On lactate utilization protein C from Halobacteria, the starting nanobody covered one face of a helix and reached across to a nearby loop. That surface mixed aromatic and aliphatic side chains with acidic glutamates.

Target sequence: MSTESLSTFESSVPGEVHRTTAEDAGEAIADAVESPAIGTALPYDGVSLPDSIDTDPSPSALESAATGVTPATMGIADYGTVAIPSGTAGEELVSLYTPRHVAVVAASDVVADMPTAYERLGEDFAARADTQILATGPSATADMGTLVQGVHGPSETHVVVLEDR

Starting nanobody: QVQLQESGGGLVQAGSSLRLACAATGSIYIILGMGWYRQAPGKQRGMVAIIYFLGRTTYADSVKGRFTISRDNAKNTVYLQMNSLKPEDTATYYCHAVGLSLPGGILRKDDYWGQGTQVTVSS

Here is the predicted structure of the unmutated complex.
């Protein structure tokens, strides 16, 4: 992936971008969260959530969590936003309900801009199972127009980029 | 609701050409890709050609070099130019579109299919 795209992403994300490897990802995630933290499963071999992250939260735990951790299917460098799966694993609730969202993304999934993201989404949907997506971050509402009017994302979005993925 | 309307099918001799058209009407927020699938009797529906948002194309191996997909964005229409037709190209050809919609303010992937148009290639 282009080092220019990662640099742009670091400048545009309304939180911090943590560049790491799959082996070190747990430490990077732990550094990015504020307790109490909830999360959904991560689909990367060799990457697991720190034990302190609640992956089966009660309704009250969900409402009181400071941080939600999810995977991201894509990072969009120009807008400082991520696209996350929105399915049965609870990514929508975890990412939207918490004031700090930590998204874990493969470096190969960081694209430069929205037209490129749309091209890749079309290719990905042709190749794999259906996935609803949810763009998050303070600029997502403005960039998506009315798309996210009924969806209010976190005030902070931090990203952990897996450079070896 | 989104509707896909195919046209241009028919009965032709082997070696002939046909041009299929598919027009999309209705409300789609973003079209991510459009293209063609085909199904012959007793076989599964298979991809023929897809054109994506920025214009990249993908073709089934069996049609590469003979079929060309193109797009007219002003008309929300894709075309499939089918040259050097063979009897094994005989099938119902279905237009397919993949898009994003916004039910209740959430982006959702939606798939749309046309009713199909018959292409028959006689030997």
């Amino acid at each position: 992936m282009s080092t220019e795209s990662l640099s742009t992403f670091e400048s545009s994300v309304p939180g911090e971008v943590h560049r790491t490897t799959a082996e070190d990802a747990g430490e990077a995630i732990a550094d990015a969260v504020e307790s109490p933290a909830i999360g959904t499963a991560l689909p990367y071999d060799g990457v697991s959530l720190p034990d302190s992250i609640d992956t089966d939260p009660s309704p009250s735990a969900l409402e009181s969590a400071a941080t939600g951790v999810t995977p991201a299917t894509m990072g969009i460098a120009d807008y400082g936003t991520v696209a996350i799966p929105s399915g049965t694993a609870g990514e929508e609730l975890v990412s939207l309900y918490t004031p700090r969202h930590v998204a874990v993304v493969a470096a190969s999934d960081v694209v430069a801009d929205m037209p490129t993201a749309y091209e890749r989404l079309g290719e990905d949907f042709a190749a794999r199972a259906d996935t609803q997506i949810l763009a998050t971050g303070p600029s997502a509402t403005a960039d998506m127009g009315t798309l996210v009017q009924g969806v209010h994302g976190p005030s902070e979005t931090h990203v952990v980029v897996l450079e070896d993925r | 609701q989104v509707q896909l309307q195919e046209s241009g099918g028919g009965l032709v001799q082997a070696g002939s050409s046909l041009r299929l058209a598919c027009a999309a009407t209705g409300s789609i927020y973003i079209i991510l890709g459009m293209g063609w699938y085909r199904q012959a009797p007793g076989k599964q529906r298979g991809m023929v050609a897809i054109i994506y948002f920025l214009g990249r194309t993908t073709y089934a191996d069996s049609v590469k070099g003979r079929f060309t997909i193109s797009r007219d964005n002003a008309k929300n229409t894709v075309y499939l130019q089918m040259n050097s037709l063979k009897p094994e190209d005989t099938a119902t050809y279905y237009c397919h579109a993949v898009g994003l919609s916004l039910p209740g303010g959430i982006l959702r992937k939606d798939d749309y299919w046309g009713q199909g148009t018959q292409v028959t290639v006689s030997s």

All structures and binding effects here were computed, and none was measured in an experiment. Residues are numbered sequentially along each chain, without an antibody numbering scheme. Mutations always refer to the binder, and each candidate was made from the best design up to that point, called the parent.

## Candidate 1: L32N/G105T

The binder's Leu32, in CDR1, lay against Tyr118, Leu121, Gly122 and Phe125 of the target helix. Gly105, in CDR3, only grazed the target's Thr146 and Val151. The prediction for L32N/G105T was strongly unfavorable.

The model could no longer place the binder with confidence, so there were no new contacts to read. A polar asparagine probably suited the greasy patch poorly, although threonine may also have restricted CDR3.

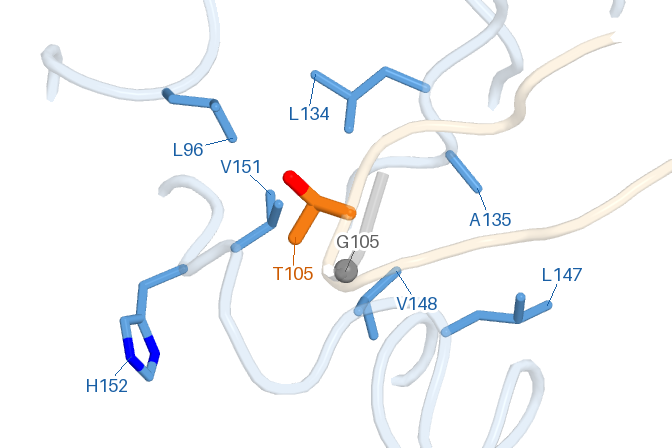
G105T on the parent's pose near target Leu134, Ala135, Leu147 and Val151, with the old side chain in gray, the new one in orange and target residues in blue. Here and below, any dashes link polar atoms that lie close in one sampled model; the discussion ignores those that don't recur across predictions.

## Candidate 2: Y29E/L54Q

Tyr29 in CDR1 rested on the target's Leu147. Leu54 in CDR2 touched target Pro115 and Glu119, and hydrogen-bonded to that glutamate through the backbone. With Y29E/L54Q, the binder appeared in the model to bind far less tightly.

No reliable pose emerged. Both mutations put polar groups where nonpolar surfaces had met, and either could have been responsible.

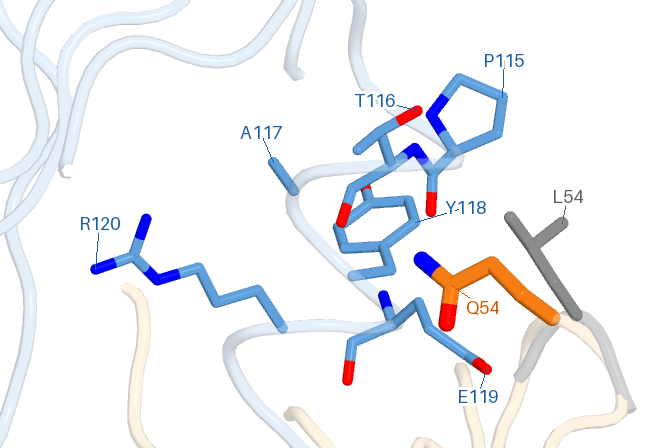
L54Q on the parent's pose, beside target Pro115, Tyr118 and Glu119.

## Candidate 3: R56H/D111E

Arg56 in CDR2 formed a salt bridge with the target's Glu123 and a backbone hydrogen bond to Glu119. Asp111 in CDR3 had no lasting contact with the target. In silico, R56H/D111E lowered affinity sharply.

The binder's position became uncertain. Histidine is shorter than arginine and mostly uncharged at neutral pH, so a lost salt bridge was the likeliest cause, though D111E was not tested separately.

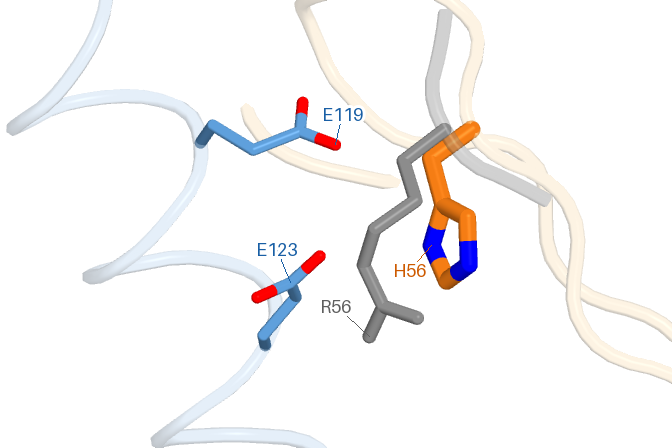
R56H with target Glu119 and Glu123.

## Candidate 4: L54I/L100H

This pair changed Leu54, which sat on the target's Pro115 and Glu119, and the CDR3 residue Leu100, which leaned on target Tyr118. Given L54I/L100H, the model expected greatly diminished binding.

It found no convincing arrangement for the complex. Isoleucine branches closer to the backbone than leucine and may have fitted the CDR2 turn badly, while histidine brought a polar ring next to Tyr118. The two effects could not be separated.

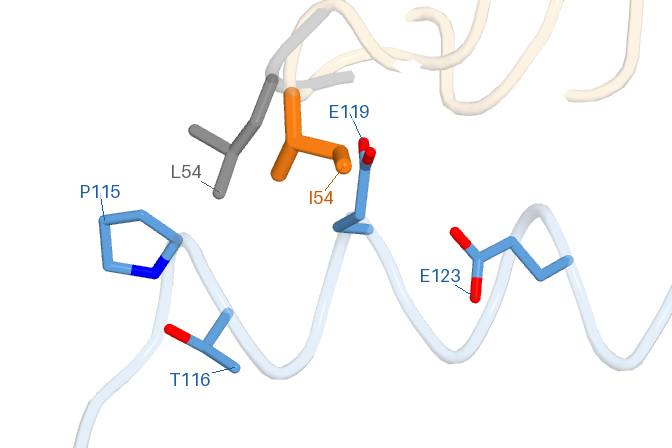
L54I on the parent's pose, near target Pro115, Thr116 and Glu119.

## Candidate 5: L32M/G105P

Here the mutations fell on Leu32, in the target's hydrophobic patch from Tyr118 to Phe125, and on Gly105, at the edge of the interface. The predicted effect of L32M/G105P, judged against the parent, was about neutral, and the parent was kept.

Met32 held on to Tyr118 and Leu121 but no longer packed against Gly122 or Phe125. Pro105 brushed the target's Leu134, Ala135, Asp143 and Met144. A flexible, nonpolar methionine seemed a workable substitute for leucine, though a loss at one position could have masked a gain at the other.

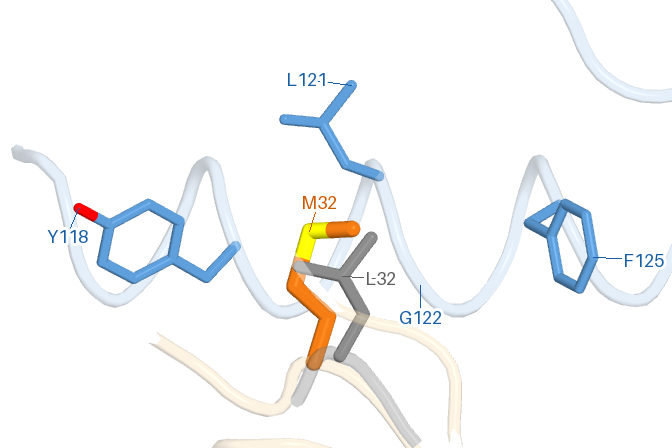
L32M with target Tyr118, Leu121, Gly122 and Phe125.

## Candidate 6: R56L/G105E

Arg56 supplied the positive charge opposite the target's Glu123, while Gly105 had only glancing contact. Placing R56L/G105E in the binder greatly weakened predicted binding.

The model settled on no trustworthy pose. Leucine cannot form a salt bridge, and Glu105 added negative charge against an already acidic target. Both replacements of Arg56 had now fared badly, which suggested that its charge mattered, although each came with a second mutation.

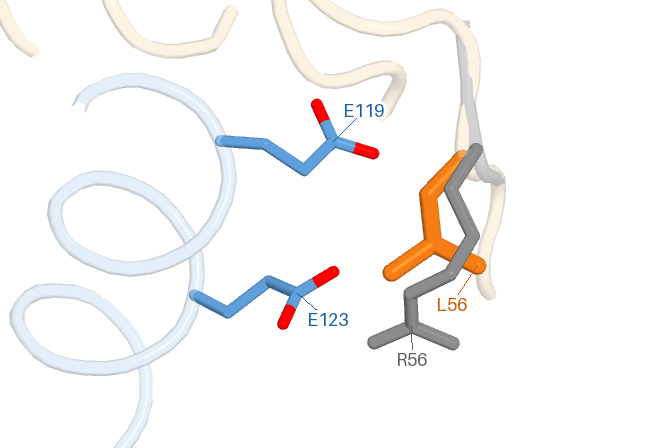
R56L on the parent's pose, opposite target Glu119 and Glu123.

## Candidate 7: F53Y

Phe53 in CDR2 packed against the target's Pro115 and Tyr118 and made a backbone hydrogen bond to Glu119. The prediction for F53Y was favorable, and this candidate became the parent.

Tyr53 kept the Tyr118 contact and the hydrogen bond but let go of Pro115, as did the binder's Leu54. Arg56 packed less against Glu123. Over in CDR3, Lys109 gained a hydrogen bond to the backbone of target Asp130, and Asp110 gained one to Thr131. The added hydroxyl had no evident partner, so the benefit may have come from a small adjustment across the interface.

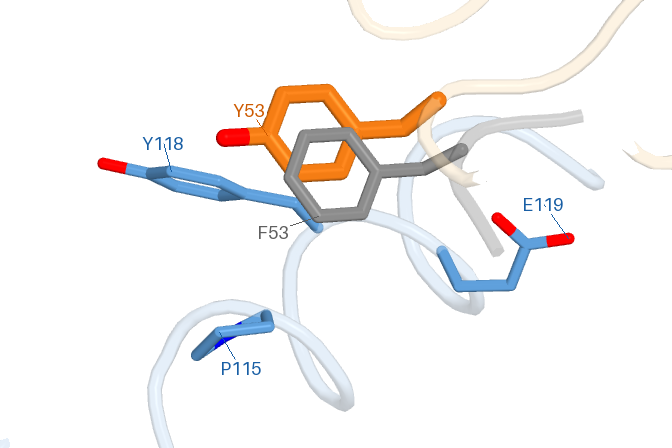
F53Y with target Pro115, Tyr118 and Glu119.

## Candidate 8: L32Y/I50Y

In the new parent, Leu32 touched the target's Tyr118 and Leu121, and Ile50 in CDR2 touched its Phe125. With L32Y/I50Y, the modelled binder appeared to hold the target much less tightly.

No dependable pose remained. Two bulky rings probably crowded the space against the helix, though one might have been enough.

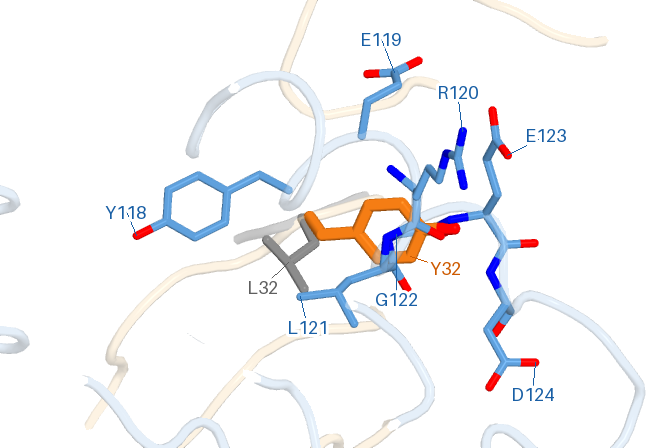
L32Y on the parent's pose, facing the target helix around Tyr118, Leu121 and Gly122.

## Candidate 9: L100G

L100G removed the CDR3 side chain that rested on the target's Tyr118. In silico, affinity stayed about the same, and the mutation was not carried forward.

Gly100 made no steady contact, and the binder shifted. Its Leu32, Tyr52 and Tyr53 picked up target Phe125, Ala126 and Pro115, respectively. Meanwhile its Tyr37 and Ile50 left Phe125, and Arg56 lost a salt bridge to Glu119. The Leu100 side chain thus looked dispensable, perhaps because other packing compensated.

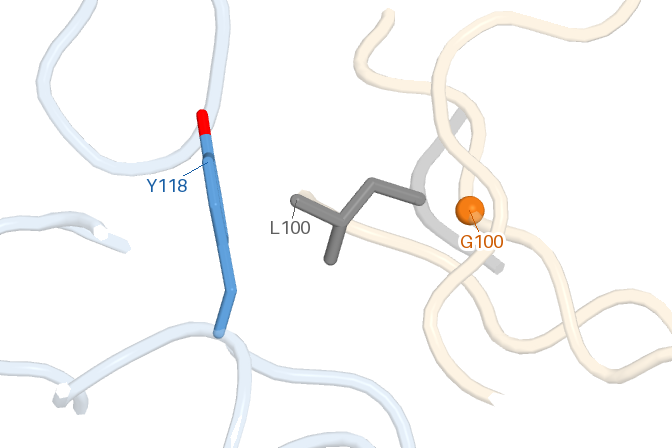
L100G beside target Tyr118.

## Candidate 10: G33D/Y53K

Gly33 in CDR1 lay just within reach of the target's Phe125. Tyr53 packed on target Tyr118 and kept its backbone hydrogen bond to Glu119. Given G33D/Y53K, the model expected binding to fall steeply.

It could not dock this candidate with any certainty. Lysine might seem a good match for the nearby glutamates, but it cost an aromatic ring, and aspartate put a charge beside Phe125. Either change could have disrupted the hydrophobic contact.

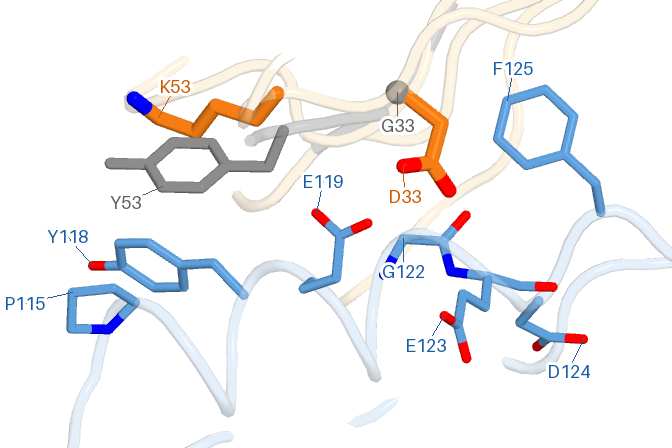
G33D/Y53K on the parent's pose, with target Pro115, Tyr118, Glu119 and Phe125.

## Candidate 11: L102Q/G105P

Both positions were in CDR3, where Leu102 had no persistent target contact and Gly105 only skimmed the target's Gly150. The computed effect of L102Q/G105P was an improvement over the parent, and both mutations were carried forward.

Pro105 packed against target Met144 and Leu147 and made a backbone-to-backbone hydrogen bond with Ala135, while Gln102 stayed clear of the target. The pose shifted: binder Leu32, Tyr52 and Tyr53 gained Phe125, Ala126 and Pro115, respectively, as Tyr37, Ile50 and His96 left Phe125.

Proline may have stiffened the loop in a shape that suited the target's strand. However, G105P had brought no net gain alongside L32M in an earlier parent, so the credit belonged to the pair.

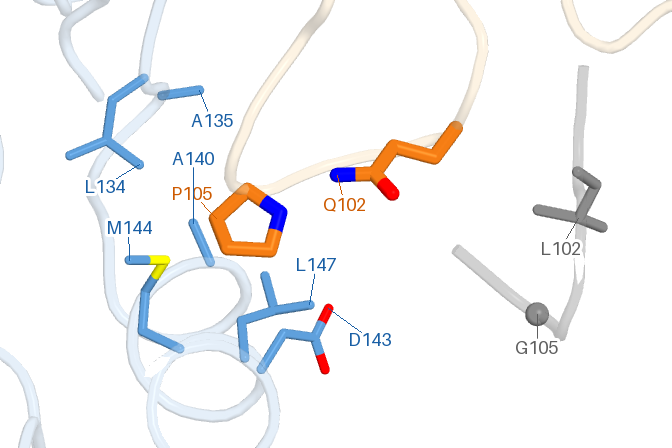
L102Q/G105P, with the parent laid onto the candidate's pose, near target Ala135, Met144 and Leu147.

## Candidate 12: G55P

Gly55 sat in the CDR2 turn between Leu54 and Arg56, in faint contact with the target's Glu119. Introducing G55P weakened predicted binding, and the parent stayed.

Pro55 had no steady target contact, and so small a change in contacts explained little. Glycine can adopt backbone angles that proline cannot, so the turn may have been strained.

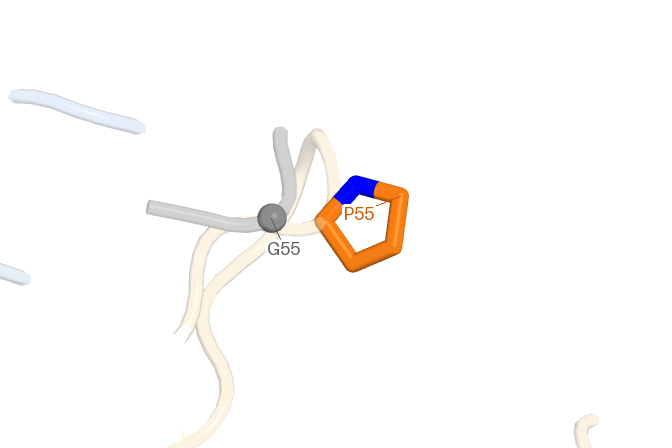
G55P, with no target residue close enough to be drawn.

## Candidate 13: L32Q

Leu32 was again nestled among the target's Tyr118, Leu121, Gly122 and Phe125. The prediction for L32Q was strongly unfavorable.

The model lost confidence in the pose, and this time a single mutation was responsible. Glutamine is close to leucine in size, but its amide is costly to bury without hydrogen-bond partners. Together with the asparagine, methionine and tyrosine candidates, this suggested that position 32 needed a medium-sized nonpolar side chain.

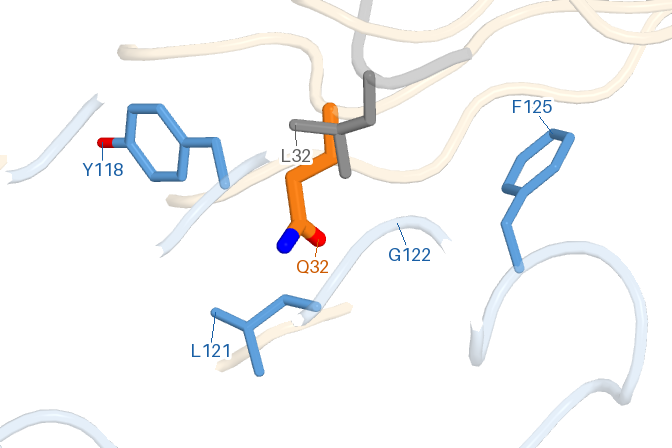
L32Q with target Tyr118, Leu121, Gly122 and Phe125.

## Candidate 14: Y52H

Tyr52 in CDR2 lay across the target's Gly122, Glu123 and Ala126. With Y52H, the binder appeared in the model to bind less tightly, and the mutation was dropped.

His52 only grazed Glu119, Gly122 and Glu123. Binder Leu32 lost Phe125, and Arg56 lost its backbone hydrogen bond to Glu119. In CDR3, Arg108 gained packing on target Thr131, and Lys109 moved a hydrogen bond from the backbone of Phe125 to that of Leu121. Glycine and alanine leave a low stretch on a helix, which the larger tyrosine ring probably covered better.

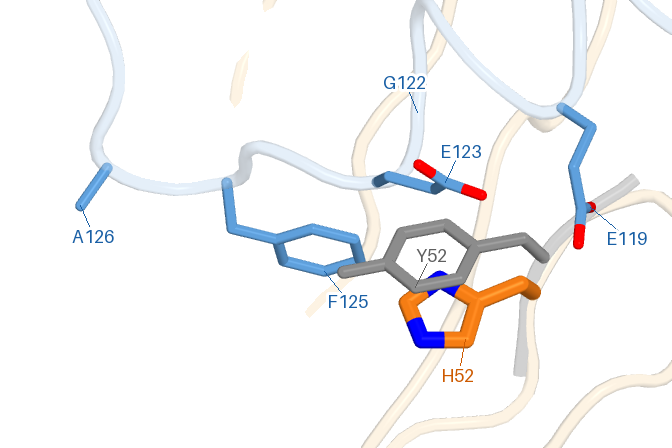
Y52H with target Glu119, Gly122, Glu123 and Ala126.

## Candidate 15: L54Y/R108N

Leu54 still packed on the target's Pro115 and Glu119, with a backbone hydrogen bond to the latter. Arg108 in CDR3 rested on target Gln132. In silico, L54Y/R108N lowered affinity, and neither mutation was kept.

Tyr54 preserved the packing, and Asn108 hydrogen-bonded to target Thr131. However, positions 53 and 54 both lost their backbone hydrogen bonds to Glu119. Tyr52 left Ala126, and both it and Arg56 now packed on Glu119. The larger ring may have nudged CDR2 out of place, though losing Arg108 could also have contributed.

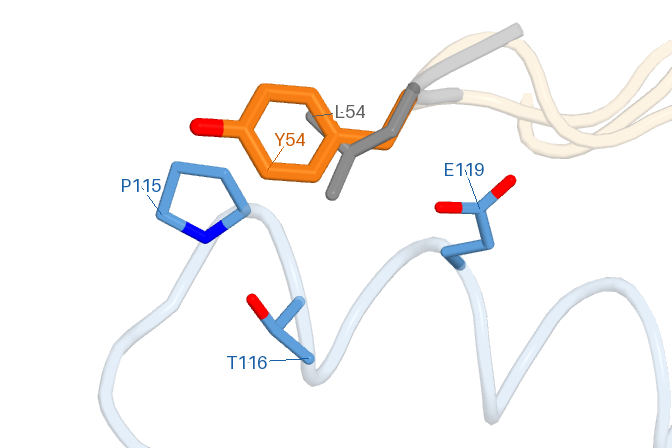
L54Y with target Pro115, Thr116 and Glu119.

## Candidate 16: L107F

Leu107 in CDR3 was paired with the target's strand through a backbone-to-backbone hydrogen bond to Ile133. Given L107F, the model expected essentially unaltered binding, so the parent was retained.

Phe107 kept that bond and added packing on target Ala135. Binder Tyr52 and Tyr53 gained contact with Glu119, and Lys109 formed a main-chain hydrogen bond with Thr131. These additions brought no clear benefit. Position 107 seemed to act mainly through its backbone, which either residue could supply.

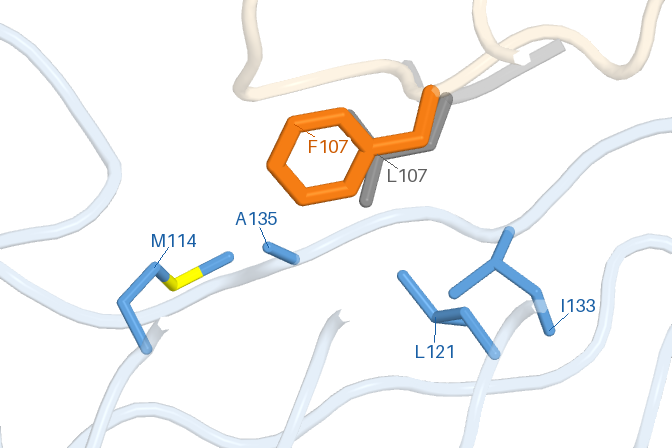
L107F with target Met114, Leu121, Ile133 and Ala135.

## Candidate 17: V98L/P103D

In CDR3, Val98 packed against the target's Phe125, while Pro103 made no regular contact. The predicted effect of V98L/P103D, judged against the parent, was an improvement, and both mutations were kept.

Leu98 reached Gly122 as well as Phe125, and Asp103 remained off the target. Pro105 lost its contact with Met144, and Lys109 lost its hydrogen bond to the Phe125 backbone. The longer leucine plausibly filled the space against the helix better, but an effect of Asp103 on the loop could not be excluded.

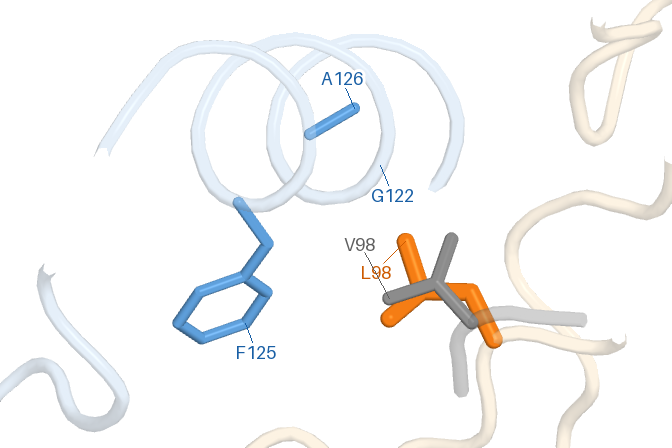
V98L with target Gly122, Phe125 and Ala126.

## What the target wants

The best design overall was candidate 17, carrying F53Y/V98L/L102Q/P103D/G105P. It was predicted to bind far better than the starting nanobody, with moderate confidence in the modelled interface.

Final nanobody: QVQLQESGGGLVQAGSSLRLACAATGSIYIILGMGWYRQAPGKQRGMVAIIYYLGRTTYADSVKGRFTISRDNAKNTVYLQMNSLKPEDTATYYCHALGLSQDGPILRKDDYWGQGTQVTVSS

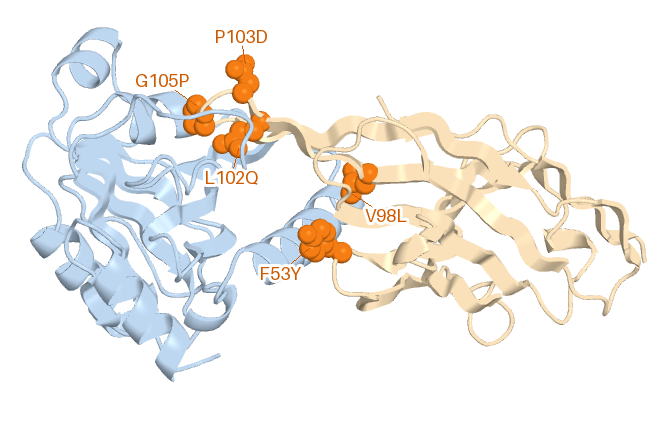
The final complex, with the target in pale blue, the binder in pale orange and side chains that differ from the start as orange spheres.

The predictions favored nonpolar cover for the target's Tyr118, Leu121, Gly122 and Phe125. Binder position 32 was central and suited leucine, with methionine apparently tolerated. Leucine at 98 accompanied a gain, whereas the side chain at 100 could be spared.

In CDR2, they favored tyrosine at 52 and 53, leucine at 54 and glycine at 55, an arrangement that preserved backbone hydrogen bonds to the target's Glu119. They also favored arginine at 56, opposite Glu123, though the evidence at 54 and 56 came only from paired mutations.

The favored CDR3 ran along the target's strand, with the backbones of Pro105, Leu107 and Lys109 bonded to Ala135, Ile133 and Thr131, respectively. Pro105 also packed on target Leu96 and Val151, and position 107 accepted either leucine or phenylalanine.

The clearest things to avoid, by these predictions, were a polar side chain at 32, a smaller ring at 52 and proline at 55. The paired mutations also argued against crowding the helix with tyrosines at 32 and 50, putting charges at 33 and 53, or removing the positive charge at 56.